# Designing a minibinder for a CFA20 domain-containing protein

A site built largely from β-strands poses a double chemical problem: a binder must meet the backbone's hydrogen-bond donors and acceptors while fitting side chains to a mixture of greasy and polar neighbours. Here an 83-residue minibinder faces that problem on a eukaryotic CFA20 domain-containing protein. All structures and binding outcomes below are computed, not measured.

Target sequence: MFKNTFQSGFLSVLYSIGSKPLQIWDKKVRNGHIKRITDNDIQSLVLEICGTNVSTTYITCPADPQKTLGIKLPFLVMIIKNMKKYFSFEVQVLDDKNVRRRFRASNYQSTTRVKPFICTMPMRLDDGWNQIQFNLADFTRRAYGTNYIETLKIAVSNANH

Starting binder: MRRRNRGLVVQIHFDDLYYLRRMARYLRRNDREFRRIFRRYEGALFRFLYYNFRDSRSRVRQIRLFVRFVRDLHRALYRRRRR

Computed backbone of the complex, before any changes:
């Protein structure tokens, strides 16, 4: 989606205040909701992702599963509020060996596990609002000994595994 | 009784390590509005992008400033598309 566009050093893929914050996302809602609400702490519209432990509500990007993002910028930043509930994030990247590698971070995992095509890792969330930063180039190098090329897909989920 | 999971997200974005230096590529289009926005928020952006605050009040304040920056940036990009 972004492969042939200018990437200015800052590229927003989800912006809750925008007119269509999920325009490039697919969503699956199971016994819950995804809606825009006002958060009084940061005085802003935010996106609420709500579900249950047995039914996962999630969003994935790009919306078309046959497409890829093509984002070359290596720092992925996510601003989320910890509601003392389960939260996970996954990004799929392409490395310089032409291998698709998945990085999954969650607040319910205690140790990093590296497998050939997926690396799962802890994500520390303090109470309240958090800024979470992922250096995808560093993750790829450290986990697989390869170089990051681009981000292909993103997923955000409110369930544990 | 079912347990509910709830998460709030305001922003997901990508950047590079040298975000402010990469600004020159974008400003090469001589856009005065973008330069003004980045100058206004420069100090807060550096602290926000590269430091992790443990104090909850400091985090909320920095996140509010970053959300305002993103709002101003998106408004400027929208006006540019309409030109």
């Amino acid at each position: 989606m972004f492969k042939n566009t200018f990437q200015s050093g800052f590229l927003s893929v989800l912006y809750s205040i925008g007119s269509k914050p999920l325009q490039i996302w697919d969503k699956k809602v199971r016994n819950g909701h995804i809606k825009r609400i006002t958060d009084n702490d940061i005085q802003s519209l935010v996106l609420e992702i709500c579900g249950t432990n047995v039914s996962t509500t999630y969003i994935t990007c790009p919306a078309d599963p046959q497409k890829t993002l093509g984002i070359k910028l290596p720092f992925l930043v996510m601003i989320i509020k910890n509601m003392k509930k389960y939260f996970s994030f996954e990004v799929q990247v392409l490395d310089d060996k032409n291998v698709r590698r998945r990085f999954r971070a969650s607040n319910y995992q205690s140790t990093t596990r590296v497998k050939p095509f997926i690396c799962t890792m802890p994500m520390r969330l303090d109470d309240g609002w958090n800024q979470i930063q992922f250096n995808l180039a560093d993750f790829t190098r450290r986990a697989y000994g390869t170089n990051y090329i681009e981000t292909l897909k993103i997923a955000v989920s409110n369930a544990n595994h | 009784m079912r347990r509910r999971n709830r998460g709030l997200v305001v922003q997901i974005h990508f950047d590079d390590l040298y975000y402010l230096r990469r600004m020159a590529r974008y400003l090469r289009r001589n856009d005065r509005e973008f330069r003004r926005i980045f100058r206004r928020y420069e100090g807060a952006l550096f602290r926000f992008l590269y430091y992790n605050f443990r104090d909850s009040r400091s985090r909320v304040r920095q996140i509010r400033l970053f959300v305002r920056f993103v709002r101003d940036l998106h408004r400027a990009l929208y006006r540019r598309r309409r030109r």

Every edit is in the binder, and each mutant is compared with the best design so far, initially the starting sequence.

## 1. D16->E

Is the D16->E mutant likely to gain or lose affinity for the target? Likely neither; predicted affinity holds. In the loop after the binder's strand, aspartate rests against target L73. Glutamate, with the same charge and a longer reach, instead touches target G9 and makes a backbone hydrogen bond with it. The exchange appears to be even, and the edit is dropped.

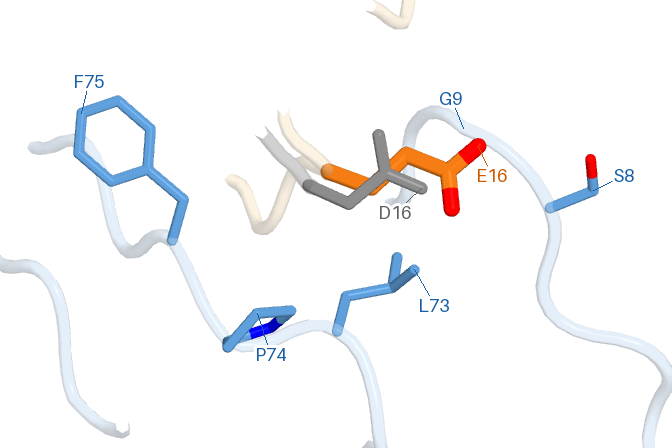
D16->E beside target G9 and L73, with the old side chain gray, the new one orange and target residues blue. Each close-up shows one of several predicted models, with close polar atoms joined by dashes; some don't hold up in repeat predictions, and the text doesn't count them.

## 2. N5->S

Will the target be bound less tightly after N5->S? No, about equally tightly in the prediction. This asparagine, in the binder's N-terminal loop, hydrogen-bonds to target N53, Y86 and N158 and touches K85. Serine keeps only the backbone pairing with target G51. The amide's network therefore seems dispensable, but removing it brings no gain, so N5 stays.

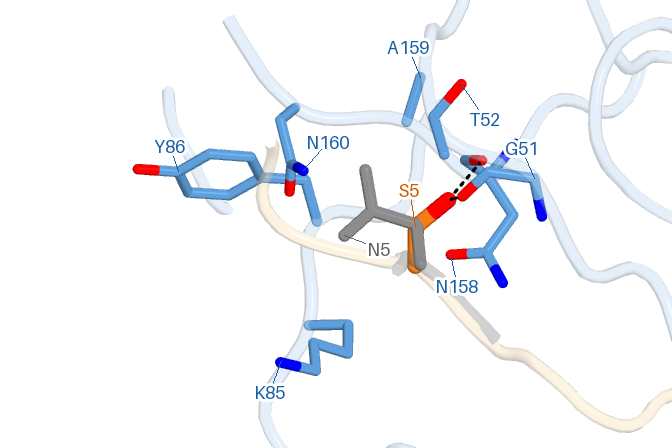
N5->S with target G51, K85, Y86 and N158.

## 3. R59->V

Does R59->V weaken binding? No, modelled binding looks unaffected. From the binder's third helix, arginine forms a salt bridge with target D126 and hydrogen-bonds to the backbone of D127 and W129. Valine merely grazes W129. Exposed polar contacts compete with water, which may be why their loss costs so little. The edit is not kept.

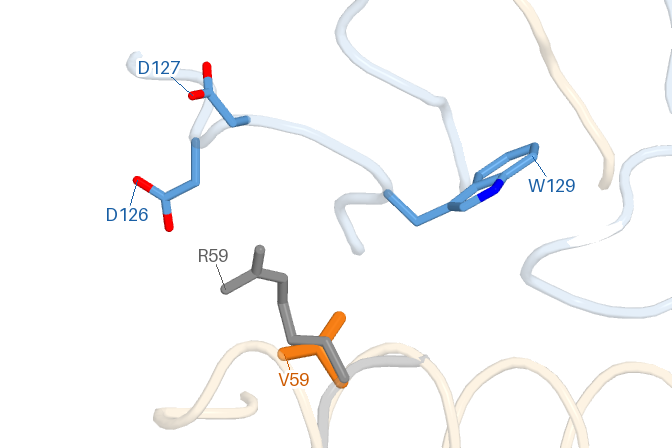
R59->V with target D126, D127 and W129.

## 4. R54->I

Should the R54->I mutant gain or lose affinity? Probably neither, according to the prediction. Neither arginine nor isoleucine makes lasting contact with the target from this binder loop, so trading charge for grease has little to act on. The starting sequence remains the best design so far.

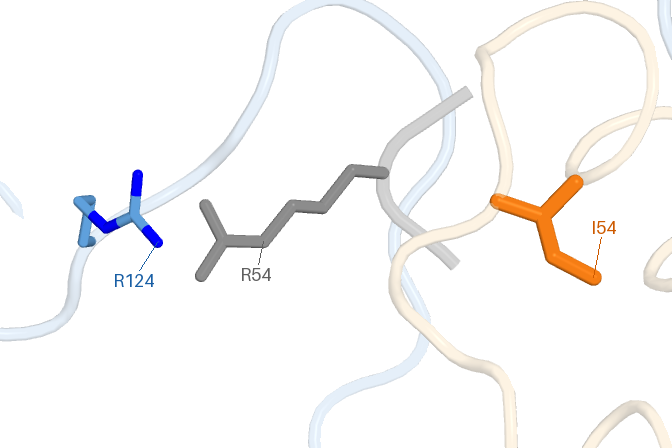
R54->I shown with target R124.

## 5. D15->V

Will the target be held less tightly after D15->V? No, it is predicted to be held more tightly. At the end of the binder's strand, aspartate offers only a backbone pairing with target F75. Valine preserves that bond and nestles against the rings of target F10 and F75. Binder H13 also gains a hydrogen bond to target S12, and binder L20 reaches target F10.

A nonpolar side chain plausibly suits this aromatic patch better than a carboxylate, which is costly to strip of water. This mutant becomes the best design so far.

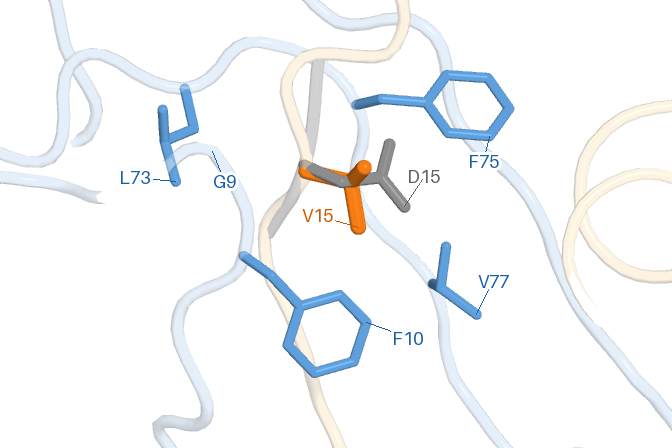
D15->V with target F10, F75 and V77.

## 6. I63->V

Does I63->V weaken binding? Yes, the prediction says it does. Isoleucine on the binder's third helix lies against target I42, I79, W129 and N130. Valine, shorter by a methylene, still meets the isoleucines but no longer reaches W129 or N130. It probably leaves this largely hydrophobic hollow underfilled, and I63 is retained.

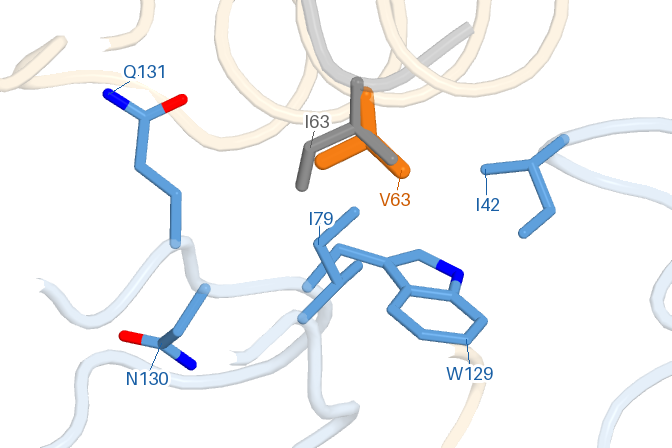
I63->V with target I42, I79, W129 and N130.

## 7. N5->G

Is affinity likely to rise or fall in the N5->G mutant? Likely neither; the computed result is about level. In the best design so far, binder N5 pairs with the backbone of target G51 and touches N158. Glycine keeps the pairing, loses the N158 contact and hydrogen-bonds through its backbone to target N160. As with serine, the amide does not seem to be missed. The edit is set aside.

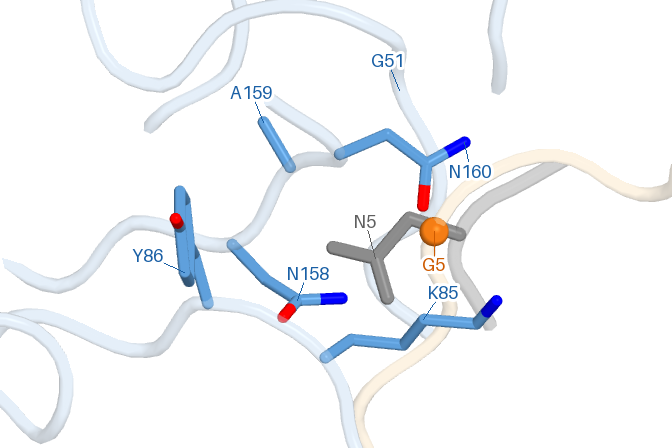
N5->G with target G51, N158 and N160.

## 8. V15->L

Will V15->L loosen the hold on the target? No, the hold is expected to be about the same. Leucine keeps valine's contacts with target F10 and F75, including the backbone pairing, and extends to target V77. The patch apparently accepts either aliphatic side chain without rewarding extra reach. V15 stays.

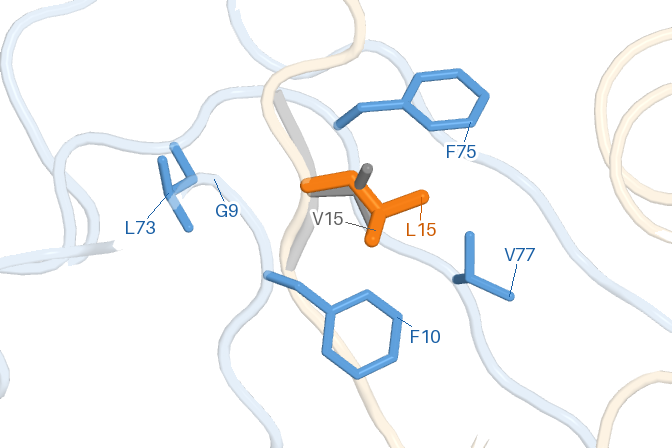
V15->L with target F10, F75 and V77.

## 9. Q11->E

Does Q11->E weaken binding? No, it strengthens predicted binding. Midway along the binder's strand, both residues lie against target Y15 and I79 and pair with the I79 backbone, so the local contacts do not explain the gain.

The differences lie nearer the binder's N-terminus. Its R6 and G7 gain backbone hydrogen bonds to target K85 and E48, respectively, while its N5 lets go of target G51 and N158. This resettling may contribute. The mutant, carrying D15->V/Q11->E, is now the best design so far.

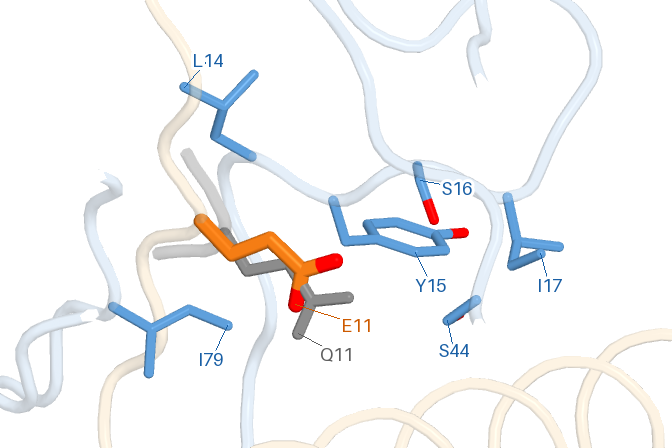
Q11->E with target Y15, S16 and I79.

## 10. E11->F

Is the E11->F mutant likely to gain or lose affinity? It is predicted to lose a great deal. Phenylalanine keeps the backbone pairing with target I79, but its ring sits against target Y15 and I17 and gives up the side-chain contact with I79. The backbone hydrogen bonds from binder R6 and G7 to target K85 and E48 also disappear. A bulky, uncharged ring may disturb how the strand is seated. E11 is retained.

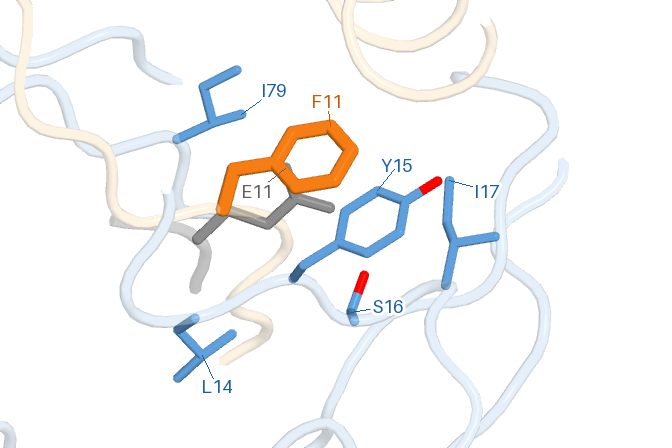
E11->F with target Y15, I17 and I79.

## 11. E11->D

Will the target be bound less tightly after E11->D? Yes, less tightly in the model. Aspartate keeps the charge, the contact with target Y15 and the backbone pairing with I79, and even adds hydrogen bonds to target S16. However, the shorter side chain no longer leans on I79, and binder H74 loses a hydrogen bond to target Y15. Charge alone seems insufficient without glutamate's length, so E11 stays.

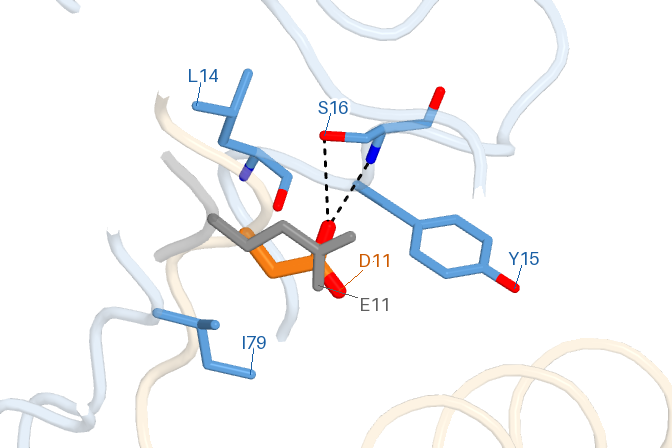
E11->D with target Y15, S16 and I79.

## 12. V15->P

Does V15->P weaken binding? Yes, predicted binding is far weaker. Proline touches target F10, F75 and V77, much as leucine does, but the backbone pairing with F75 is gone. Proline has no amide hydrogen to donate and restricts the chain's shape, so nonpolar contact probably helps here only while the strand can pair. The edit is rejected.

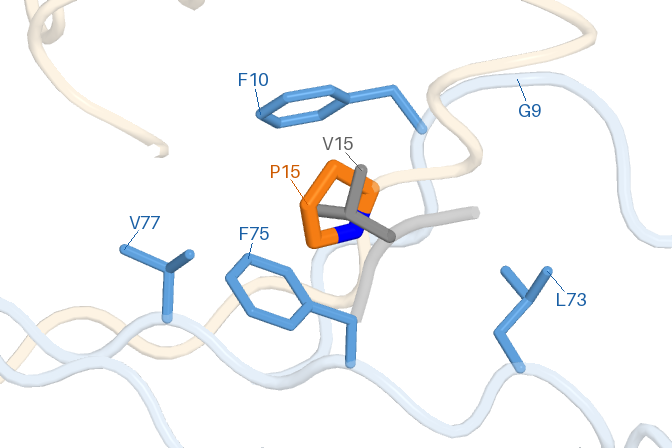
V15->P with target F10, F75 and V77.

## 13. V10->Y

Should affinity rise or fall in the V10->Y mutant? It is predicted to fall. In the best design so far, this strand valine sits against target M78. With tyrosine the pose shifts: the residue now meets target I42, S44, V46, I79 and W129 and makes backbone hydrogen bonds with S16 and I79. Meanwhile binder L8 loses its pairing with target I49, and binder R6 and G7 lose their bonds to K85 and E48.

The ring may be too large for valine's place, favoring a strand alignment that is poorer overall. V10 stays.

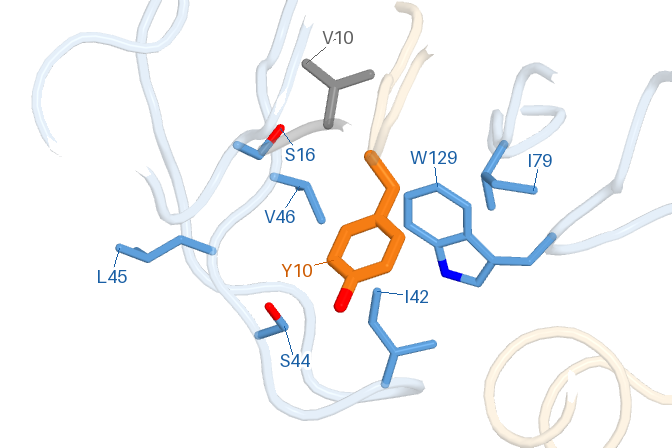
V10->Y with target S16, I42, V46, I79 and W129, the old binder laid onto the new pose.

## 14. F69->M

Will the target be bound less tightly after F69->M? No, more tightly by prediction. Phenylalanine on the binder's third helix presses against target F10, whereas methionine only brushes it. Binder L20 and F66 also lose contact with F10. Farther away, binder N5 and G7 gain hydrogen bonds to target N160 and N158, and binder V10 reaches target I80.

The local contacts do not account for the improvement, though a flexible side chain might let helix and strand settle more comfortably. The edit joins the best design so far.

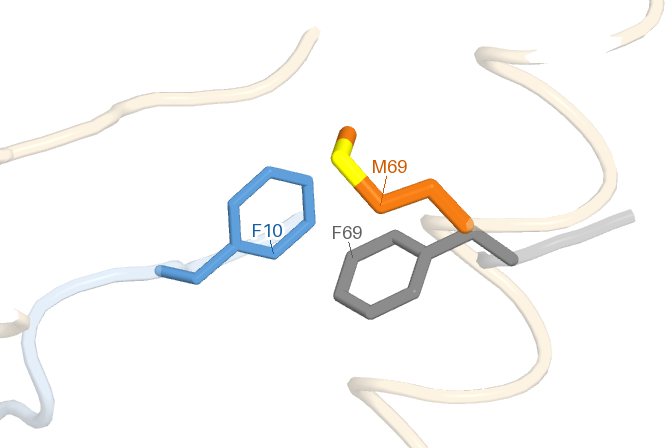
F69->M with target F10.

## 15. E11->I

Does E11->I weaken binding? Yes, the computed loss is large. Binder E11 by now touches target Y15, S16 and I79 and hydrogen-bonds to both the side chain and backbone of S16. Isoleucine keeps only the contact and backbone pairing with I79. Although β-branched residues generally suit strands, this one cannot supply a polar tip. Together with phenylalanine and aspartate, it suggests that the position needs both reach and polarity. The edit is discarded.

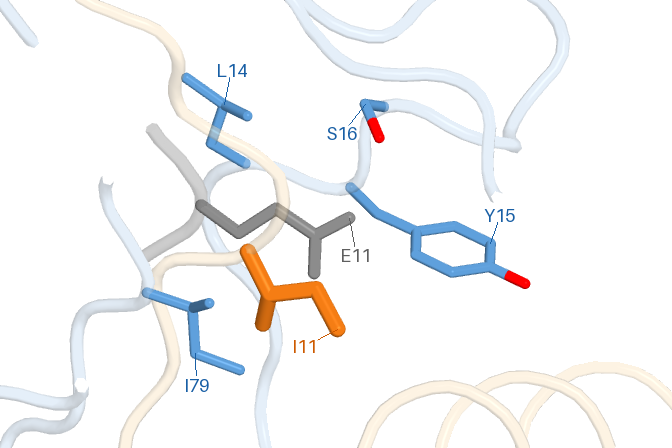
E11->I with target Y15, S16 and I79.

## What the target asks of a binder

The overall best design carries Q11->E/D15->V/F69->M. It is predicted to bind far better than the start, with a confidently modelled interface.

Final binder: MRRRNRGLVVEIHFVDLYYLRRMARYLRRNDREFRRIFRRYEGALFRFLYYNFRDSRSRVRQIRLFVRMVRDLHRALYRRRRR

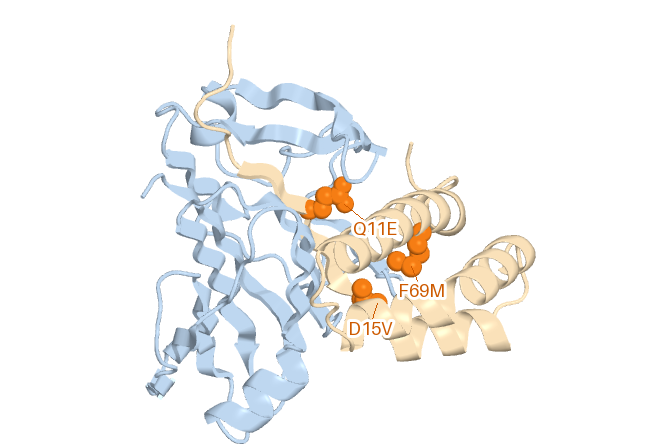
The final complex, with the target pale blue, the binder pale orange and side chains that differ from the start as orange spheres.

The predictions favor a binder strand with intact backbone pairing, running from target I49 and K81 through I79, V77 and F75, with further bonds to L11, V13 and L14. Binder L8, I12 and F14 lay nonpolar side chains against the target along the way, although no edit tests them.

At binder position 11, the predictions favor glutamate, long enough to lie along target I79 and polar enough to engage S16. Position 15 suits valine or leucine by target F10 and F75. Position 63 does better with isoleucine than valine in the hollow by I42, I79 and W129. Position 10 prefers valine to tyrosine, and position 69 methionine to phenylalanine. Binder positions 5, 16, 54 and 59 tolerate the edits tried.

The predictions argue against proline in the paired strand, aromatic bulk at position 10, a shortened or nonpolar side chain at 11, and a smaller one at 63. They also caution against judging an edit by its new contacts alone, since what it displaces elsewhere may matter more.